User: The target is a GIY-YIG domain-containing protein from Elopomorpha, the fish group that includes eels, and the chain shown may be only one domain of it. The binder is a three-dimensional puzzle piece of 91 residues, a helical minibinder.
Target sequence: MAEAGPSSQNTTARPDPSKPPGIGQCGSAGCICCKHIWRGHDQFQSTTTKQRYKITQHLTCKTPSVVYIIECKKCPVQYVGKTSTTLQRRFGDYRASIKRCQHRPIADHFNQKSHTINDLIIYPIKQVCGYKALKKEQDHWIRELRTFDHGLNLESYKHGKYV
Starting binder sequence: NKILKKLLKEAKKFIKKAEKEIERFGNDPKGYAKLKKEVKKELKKLAKKMKKEAKEDREKLLVKIVAYAADSDDVEDAVDVLENAVEELEQ

Predicted complex (target, then binder):
């Protein structure tokens, strides 16, 4: 029997070998988000501390209510985001923001010299149901991956960079 | 500071309302798109209202942050901006 974690209702549970833990493809032909999800593995690594972490759920760009990471192919930086919808929808927002040169951390990074959206990697790391629980999980990963100090998450507005 | 406390209270009220709507419409793409438009409109209105009352630097900073949140590309990011601003400015 495969994993029976928080909902250990295992009298009828069946393992699903087509949905192993880790990052999978959504199966939609022409999905633009999937070409930015190149990790078919069940682990990720902090670009700051080098600590490795397991992804214990089967996650795709269509999995709703996820914490996710944005990385850059050229720079050792990470950004921790969350969405109550899907990465497929959320990635569309990032594409538009980059195209419009919006003054936001992700758009600024991928519009700097020698960068394009093709350098953007995005992947889900955990599904968490409920907006408050999702926010808590995002805060945990911002701290764990140190993305305020060494990544792209914005901590303070007092210094006038964006306001 | 009575003005800052009033403005922070208004921001907190907005945050709670928006969080309930995000929970309600998170898995409904049409409802979420409508919520995104409504949140943007309400944040622009809130920024204008607060601007009339803001006098000191922290109050003016909050107004700028609310306007910044109104221009967000995602409603959840807008709410996060406001939550972080409230936490920062209460200290």
């Amino acid at each position: 029997m495969a994993e029976a974690g928080p909902s250990s209702q295992n009298t009828t549970a069946r393992p699903d070998p087509s949905k192993p833990p880790g990052i999978g493809q959504c199966g939609s032909a022409g999905c633009i988000c999937c070409k930015h999800i190149w990790r078919g593995h069940d682990q990720f690594q902090s670009t700051t501390t080098k600590q490795r972490y397991k992804i214990t759920q089967h996650l795709t760009c269509k999995t709703p209510s996820v914490v996710y990471i944005i990385e850059c192919k050229k720079c050792p930086v990470q950004y921790v985001g969350k969405t109550s919808t899907t990465l497929q929808r959320r990635f569309g927002d990032y594409r538009a923001s980059i195209k419009r040169c919006q003054h936001r951390p992700i758009a600024d990074h991928f519009n700097q010299k020698s960068h394009t959206i093709n350098d953007l990697i995005i992947y889900p790391i955990k599904q968490v149901c409920g907006y408050k629980a999702l926010k808590k999980e995002q805060d945990h990963w911002i701290r764990e991956l140190r993305t305020f100090d060494h990544g792209l998450n914005l901590e303070s507005y007092k210094h006038g960079k964006y306001v | 500071n009575k003005i800052l406390k009033k403005l922070l209270k208004e921001a907190k009220k907005f945050i709670k309302k928006a969080e309930k709507e995000i929970e309600r419409f998170g898995n409904d793409p049409k409802g979420y798109a409508k919520l995104k438009k409504e949140v943007k409109k309400e944040l622009k209105k809130l920024a204008k209202k607060m601007k009339k009352e803001a006098k000191e630097d922290r109050e003016k900073l909050l107004v700028k942050i609310v306007a910044y949140a109104a221009d967000s590309d995602d409603v959840e990011d807008a709410v996060d901006v406001l939550e972080n601003a409230v936490e920062e400015l209460e200290q």
What does the site on the target look like?

Advisor: It is strongly basic. Target helices present Arg89, Arg90, Arg100, Lys132 and Lys135, with Asp93 as an acidic exception, and a strand adds Lys82. Tyr131 and Tyr157 offer aromatic surface, and loops supply Ser84, Arg104 and Val163. The binder meets this with four helices and an acidic loop between helices 3 and 4. The structures are computed, and so is every gain, loss or neutral effect discussed here; nothing has been measured.

User: Start with Leu61→Asn and Asp73→Ile. In the binder, Leu61 on helix 3 rests against the target's Lys158, and Asp73 in the acidic loop forms a salt bridge with Arg90. What happens to binding when the binder carries both?

Advisor: Binding probably deteriorates, so the starting design stays the best so far. Asn61 hardly meets the target, while Ile73 lies against Asp93, Ala96, Arg100 and Gln102. A likely reason is that isoleucine cannot replace the lost charge pairing, though the two changes are not separated.

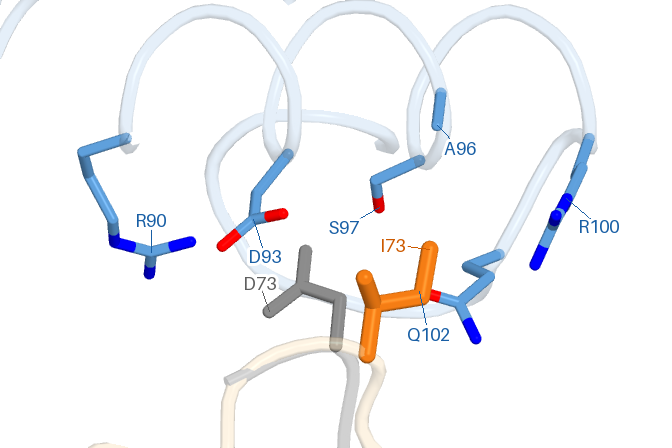
Asp73→Ile in close-up, with the old side chain gray, the new one orange and target residues including Arg90, Asp93 and Arg100 blue. The close-ups each come from a single predicted structure, whose polar contacts are dashed; the discussion ignores those that don't recur across predictions.

User: Next, Glu19→Leu and Ile22→Leu on helix 1. Both old residues sit against the target's Tyr131. Does this variant lose or gain predicted affinity relative to the best design so far?

Advisor: It is predicted to lose affinity, and neither change is kept. Leu19 still contacts Tyr131, but Leu22 only grazes Ser84 and Thr85. Reduced contact with the tyrosine may explain the loss, which cannot be assigned to one position.

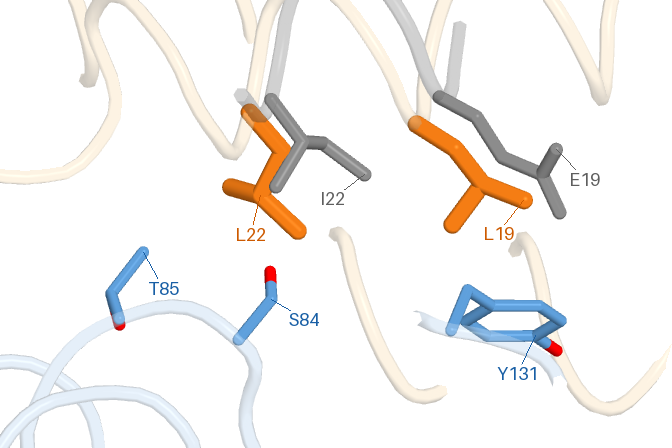
Glu19→Leu and Ile22→Leu, with the old binder laid onto the new pose, near the target's Ser84, Thr85 and Tyr131.

User: What about Ile65→Asn with Glu76→Leu? Ile65 on helix 3 nestles against Tyr157 and Val163. Glu76 on helix 4 pairs with Lys82, and its side chain also hydrogen-bonds to Ser84. Does predicted binding survive intact?

Advisor: No, it is expected to weaken, and the best design so far is unchanged. The binder shifts on the target. Asn65 now meets Gly160 and Lys161, and Leu76 touches Lys82, Thr83 and Ser84 without any polar bond. Leucine's lack of charge probably matters beside a lysine, but Ile65→Asn may contribute too.

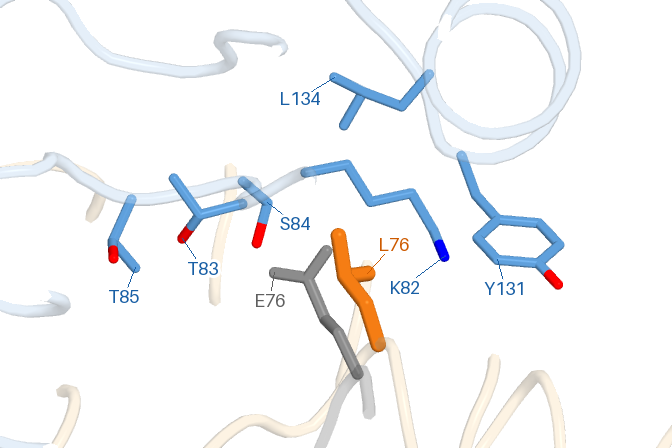
Glu76→Leu beside the target's Lys82, Ser84 and Tyr131.

User: Now three changes: Leu61→Glu, Asp80→Glu and Glu88→Asp. Leu61 lies on Lys158. Asp80 pairs with Lys82 and hydrogen-bonds to Tyr131. Glu88 hydrogen-bonds to Ser156 and the backbone of Tyr157. Is the interaction likely to be reinforced?

Advisor: No, it is likely to be badly undermined, by prediction, and all three are dropped. The model no longer settles on a dependable way of docking, so there are no new contacts to read. Charge alone doesn't explain this, since both acids remain acids and the new Glu61 would be near a lysine.

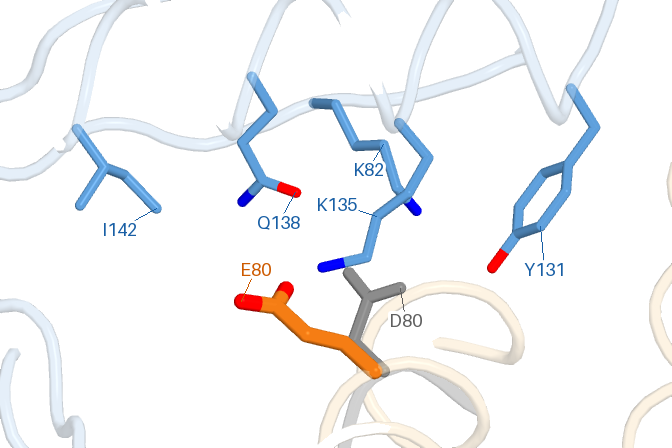
Asp80→Glu, with the variant laid onto the earlier design's pose, near the target's Lys82, Tyr131 and Lys135.

User: Asp80→Glu again, this time with Asp74→Lys. Asp74, in the acidic loop, pairs with the target's Arg89 and Arg90, though it also sits near Asp93. Does the variant show enhanced predicted affinity?

Advisor: No, it is predicted to be greatly diminished, so the best design so far stands. Once more the docking is too uncertain to give contacts. Putting a lysine where two arginines had an acidic partner would plausibly cause repulsion, but Asp80→Glu is present as well.

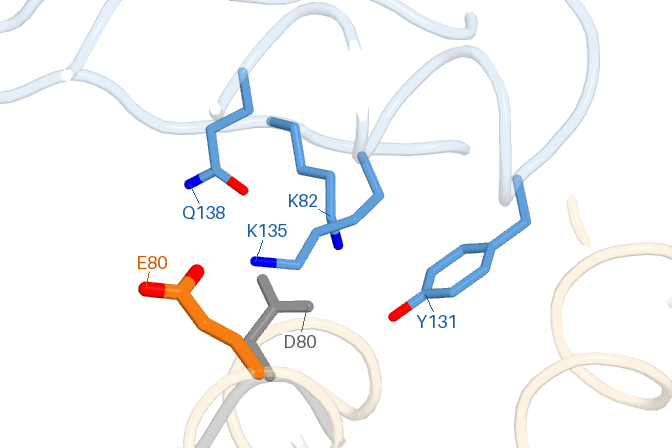
Asp80→Glu, with the variant laid onto the earlier design's pose, near the target's Lys82, Tyr131 and Gln138.

User: Consider Asp73→Trp, Glu76→Tyr and Val79→Glu. The first two old residues pair with Arg90 and Lys82 respectively; Val79 on helix 4 only brushes Tyr131. Does the binder attach better than before?

Advisor: No, it is predicted to attach far less well, and nothing is carried forward. No trustworthy arrangement emerges. Two acids facing basic target residues have become uncharged aromatics, a plausible cause, although Val79→Glu cannot be excluded.

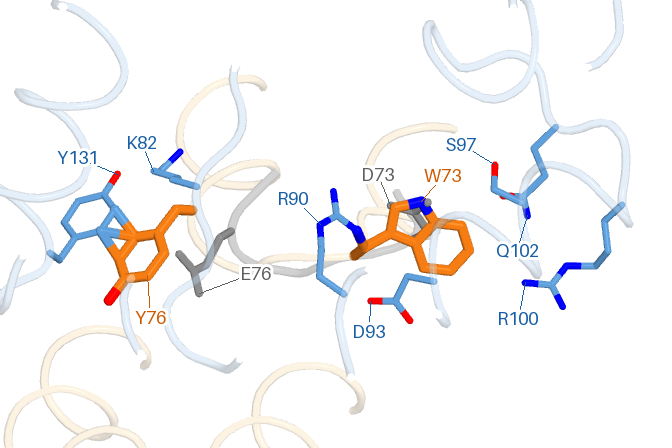
Asp73→Trp and Glu76→Tyr near the target's Lys82, Arg90, Arg100 and Tyr131.

User: Moving to the end of helix 1: Gly26→Ala and Asn27→Gln. Gly26 lightly meets Ser84 and Thr85, and Asn27 has no lasting contact with the target. What happens to binding?

Advisor: Binding probably improves, and both changes join the best design so far. Ala26 sits against Ser84, and the Gln27 side chain hydrogen-bonds to that residue's backbone. The longer glutamine may simply reach further than asparagine, but the two contributions are not isolated. Some contacts with Tyr157 disappear elsewhere.

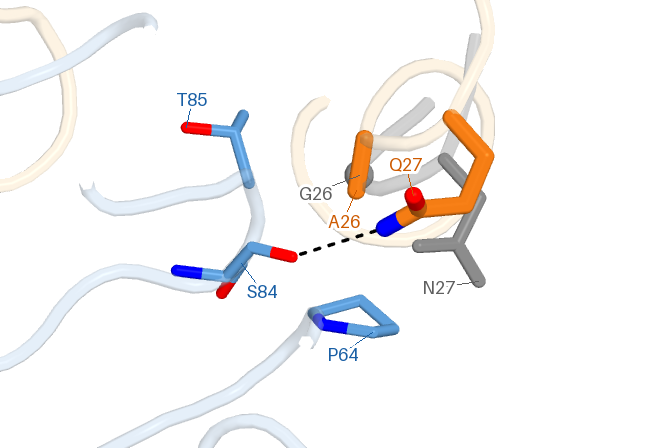
Gly26→Ala and Asn27→Gln near the target's Pro64, Ser84 and Thr85.

User: On that design, try Glu76→Ala and Glu83→Lys. Glu76 still pairs with Lys82 and hydrogen-bonds to Ser84; Glu83 on helix 4 is only marginally close to Lys132 and Lys135. Does the variant lose or gain predicted affinity?

Advisor: It is predicted to lose a great deal, so both are rejected. Ala76 scarcely reaches Lys82 and Tyr131, and Lys83 has no steady contact. The small, uncharged alanine cannot supply the missing salt bridge, which is the likelier cause, though the pair was changed together.

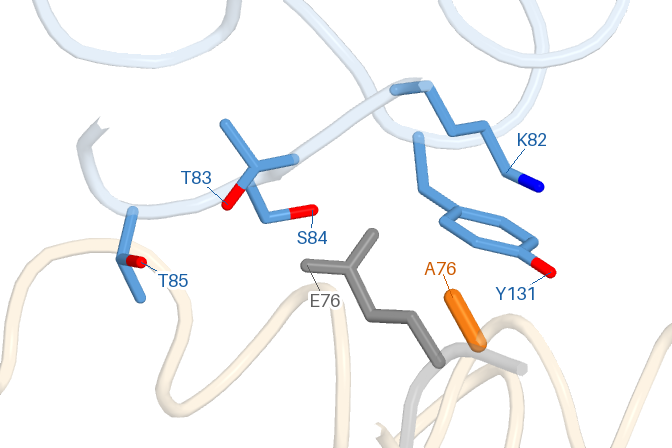
Glu76→Ala near the target's Lys82, Ser84 and Tyr131.

User: Then Lys64→Arg and Asn84→Lys. Lys64 on helix 3 leans on Val163, and Asn84 on helix 4 leans on Ser156. Does predicted binding survive intact?

Advisor: Yes, and it is expected to improve; both changes are carried forward. Arg64 hardly touches Val163, while Lys84 hydrogen-bonds to the backbone of Glu155 and lies against Tyr157. Lysine's longer side chain may help there. Asp73 also switches its salt bridge from Arg90 to Arg100, so the gain has no single proven source.

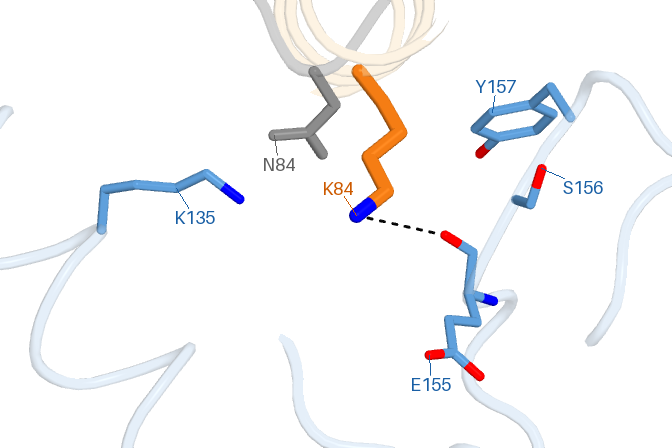
Asn84→Lys near the target's Lys135, Glu155, Ser156 and Tyr157.

User: Now Tyr68→Glu with Val79→Met. Tyr68, on helix 3, lies among Arg104, Tyr157, Tyr162 and Val163, and its side chain hydrogen-bonds to the backbone of His103. Val79 remains peripheral to Tyr131. Is the interaction likely to be reinforced?

Advisor: No, the prediction is that it is severely undermined, and the best design so far stays put. The binder moves, and neither Glu68 nor Met79 keeps a steady contact. Glutamate lacks the aromatic surface that tyrosine offered this pocket, a probable reason, with Val79→Met as a possible contributor.

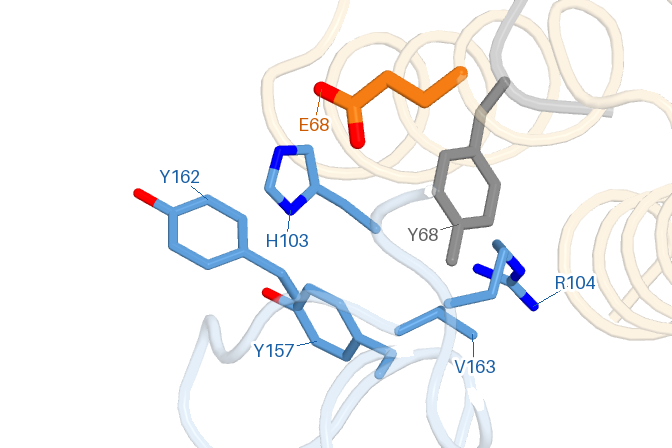
Tyr68→Glu near the target's His103, Arg104, Tyr157 and Val163.

User: What of Ser72→Asn and Asp80→Tyr? Ser72, in the loop, slightly touches Arg104, and Asp80 pairs with Lys82. Does this variant show enhanced predicted affinity?

Advisor: No, diminished, according to the prediction, so neither is kept. Asn72 gains contact with Arg104, but Tyr80 sits against Gln138 instead of pairing with Lys82. Glu76 loses its own salt bridge to that lysine too. Losing negative charge at position 80 may be the cause.

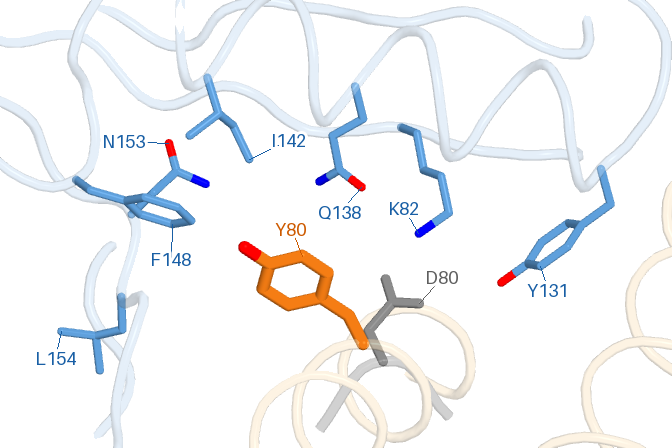
Asp80→Tyr near the target's Lys82, Tyr131 and Gln138.

User: Val81→Ile and Glu83→Trp, both on helix 4? Val81 rests on Tyr157, and Glu83 barely meets Lys135. Does the binder attach better than before?

Advisor: No, about as before, by prediction, and the best design so far is retained. Ile81 keeps the contact with Tyr157, and Trp83 finds no steady partner. Valine and isoleucine are similar greasy side chains, which fits the small effect.

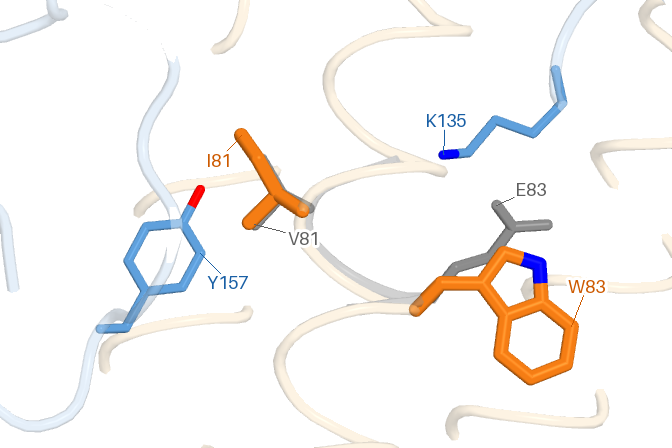
Val81→Ile and Glu83→Trp near the target's Lys135 and Tyr157.

User: Consider Lys36→Glu and Glu83→Lys. Lys36 on helix 2 pairs with Asp93 but sits near the like-charged Arg89; Glu83 is again marginal. What happens to binding?

Advisor: Binding probably stays level, and neither change is adopted. Glu36 pairs with Arg89 and now has Asp93 as its like-charged neighbor, while Lys83 makes no steady contact. One favorable pairing seems to be traded for another.

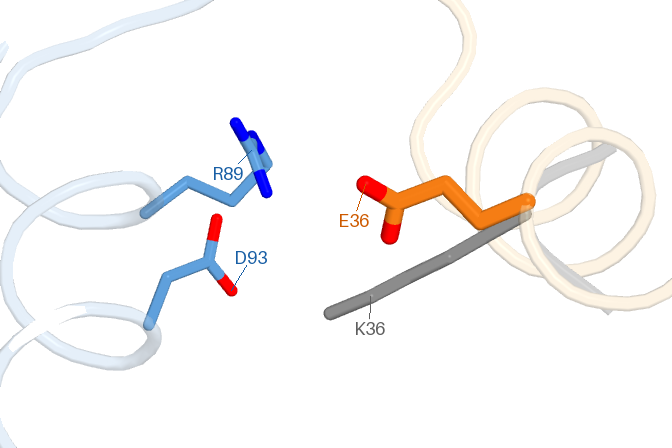
Lys36→Glu between the target's Arg89 and Asp93.

User: Glu23→Met and Asp71→Glu come next. Glu23's side chain hydrogen-bonds to the backbone of Tyr131. Asp71 on helix 3 pairs with Arg100 and hydrogen-bonds to Gln102. Does the variant lose or gain predicted affinity?

Advisor: Neither, as far as the prediction shows, so the best design so far remains. Met23 keeps its contact with Tyr131 but not the hydrogen bond. Glu71 loses the Arg100 salt bridge, while its backbone bonds to Gln102 and Arg104. Why these losses cost so little isn't clear from the contacts.

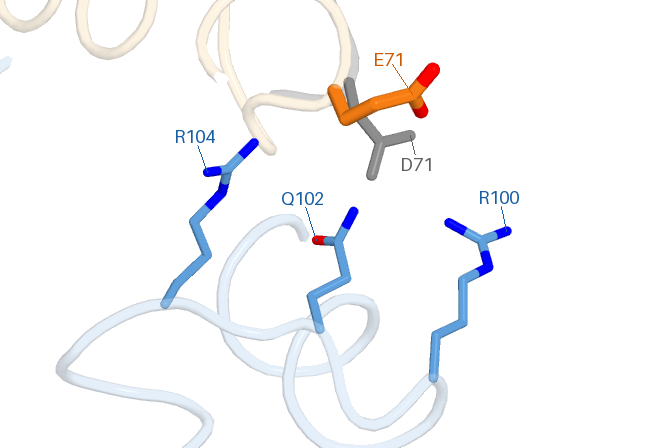
Asp71→Glu near the target's Arg100, Gln102 and Arg104.

User: And Glu23→Asp, Asp73→Glu and Val81→Ile together? Glu23 bonds to Tyr131's backbone, Asp73 touches Asp93 and pairs with Arg100, and Val81 lies on Tyr157. Does predicted binding survive intact?

Advisor: Yes, and it is expected to improve, so all three are carried forward. Asp23 and Ile81 keep the earlier contacts. Glu73 holds the Arg100 pairing and adds contact with Ser97, despite lying near Asp93. Its extra length may help, but the three effects are not separated.

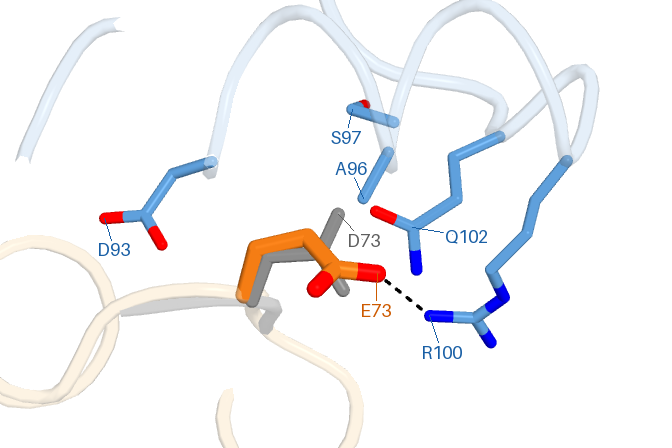
Asp73→Glu near the target's Asp93, Ser97, Arg100 and Gln102.

User: Which design is the overall best?

Advisor: This last one, predicted to bind far better than the start. It carries Glu23→Asp, Gly26→Ala, Asn27→Gln, Lys64→Arg, Asp73→Glu, Val81→Ile and Asn84→Lys.
Best binder sequence: NKILKKLLKEAKKFIKKAEKEIDRFAQDPKGYAKLKKEVKKELKKLAKKMKKEAKEDREKLLVRIVAYAADSEDVEDAVDILEKAVEELEQ

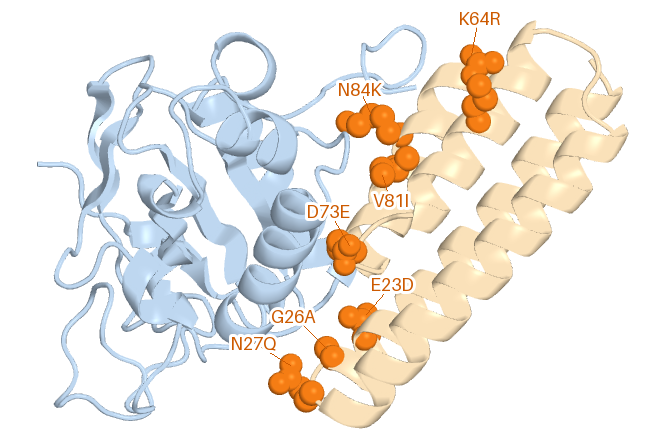
The whole complex, with the target pale blue, the binder pale orange and the side chains that differ from the start shown as orange spheres.

User: So what does this target want from a binder?

Advisor: The predictions favor acids facing its basic surface. At binder position 76, glutamate serves Lys82 and Ser84; leucine, tyrosine and alanine all appear in weaker variants. Position 80 favors aspartate, since even glutamate appears only in variants that do much worse. Position 73 wants an acid near Arg90 and Arg100, with glutamate in the best design, and aspartate at 74 suits Arg89 and Arg90.

Around Tyr157 and Val163, the predictions favor tyrosine at 68 and greasy residues at 61, 65 and 81. Near Ser84, alanine at 26 and glutamine at 27 look useful as a pair, as does lysine at 84 by Tyr157, tested alongside arginine at 64. Keeping Glu19 and Ile22 against Tyr131 also looks sensible.

Some positions seem forgiving: 36 accepts either charge, and 83 contributes little. What to avoid is uncharged side chains at 73, 76 or 80, lysine at 74, and glutamate at 68. Most of these changes were tested in company, so each lesson is a lead rather than a proven single effect.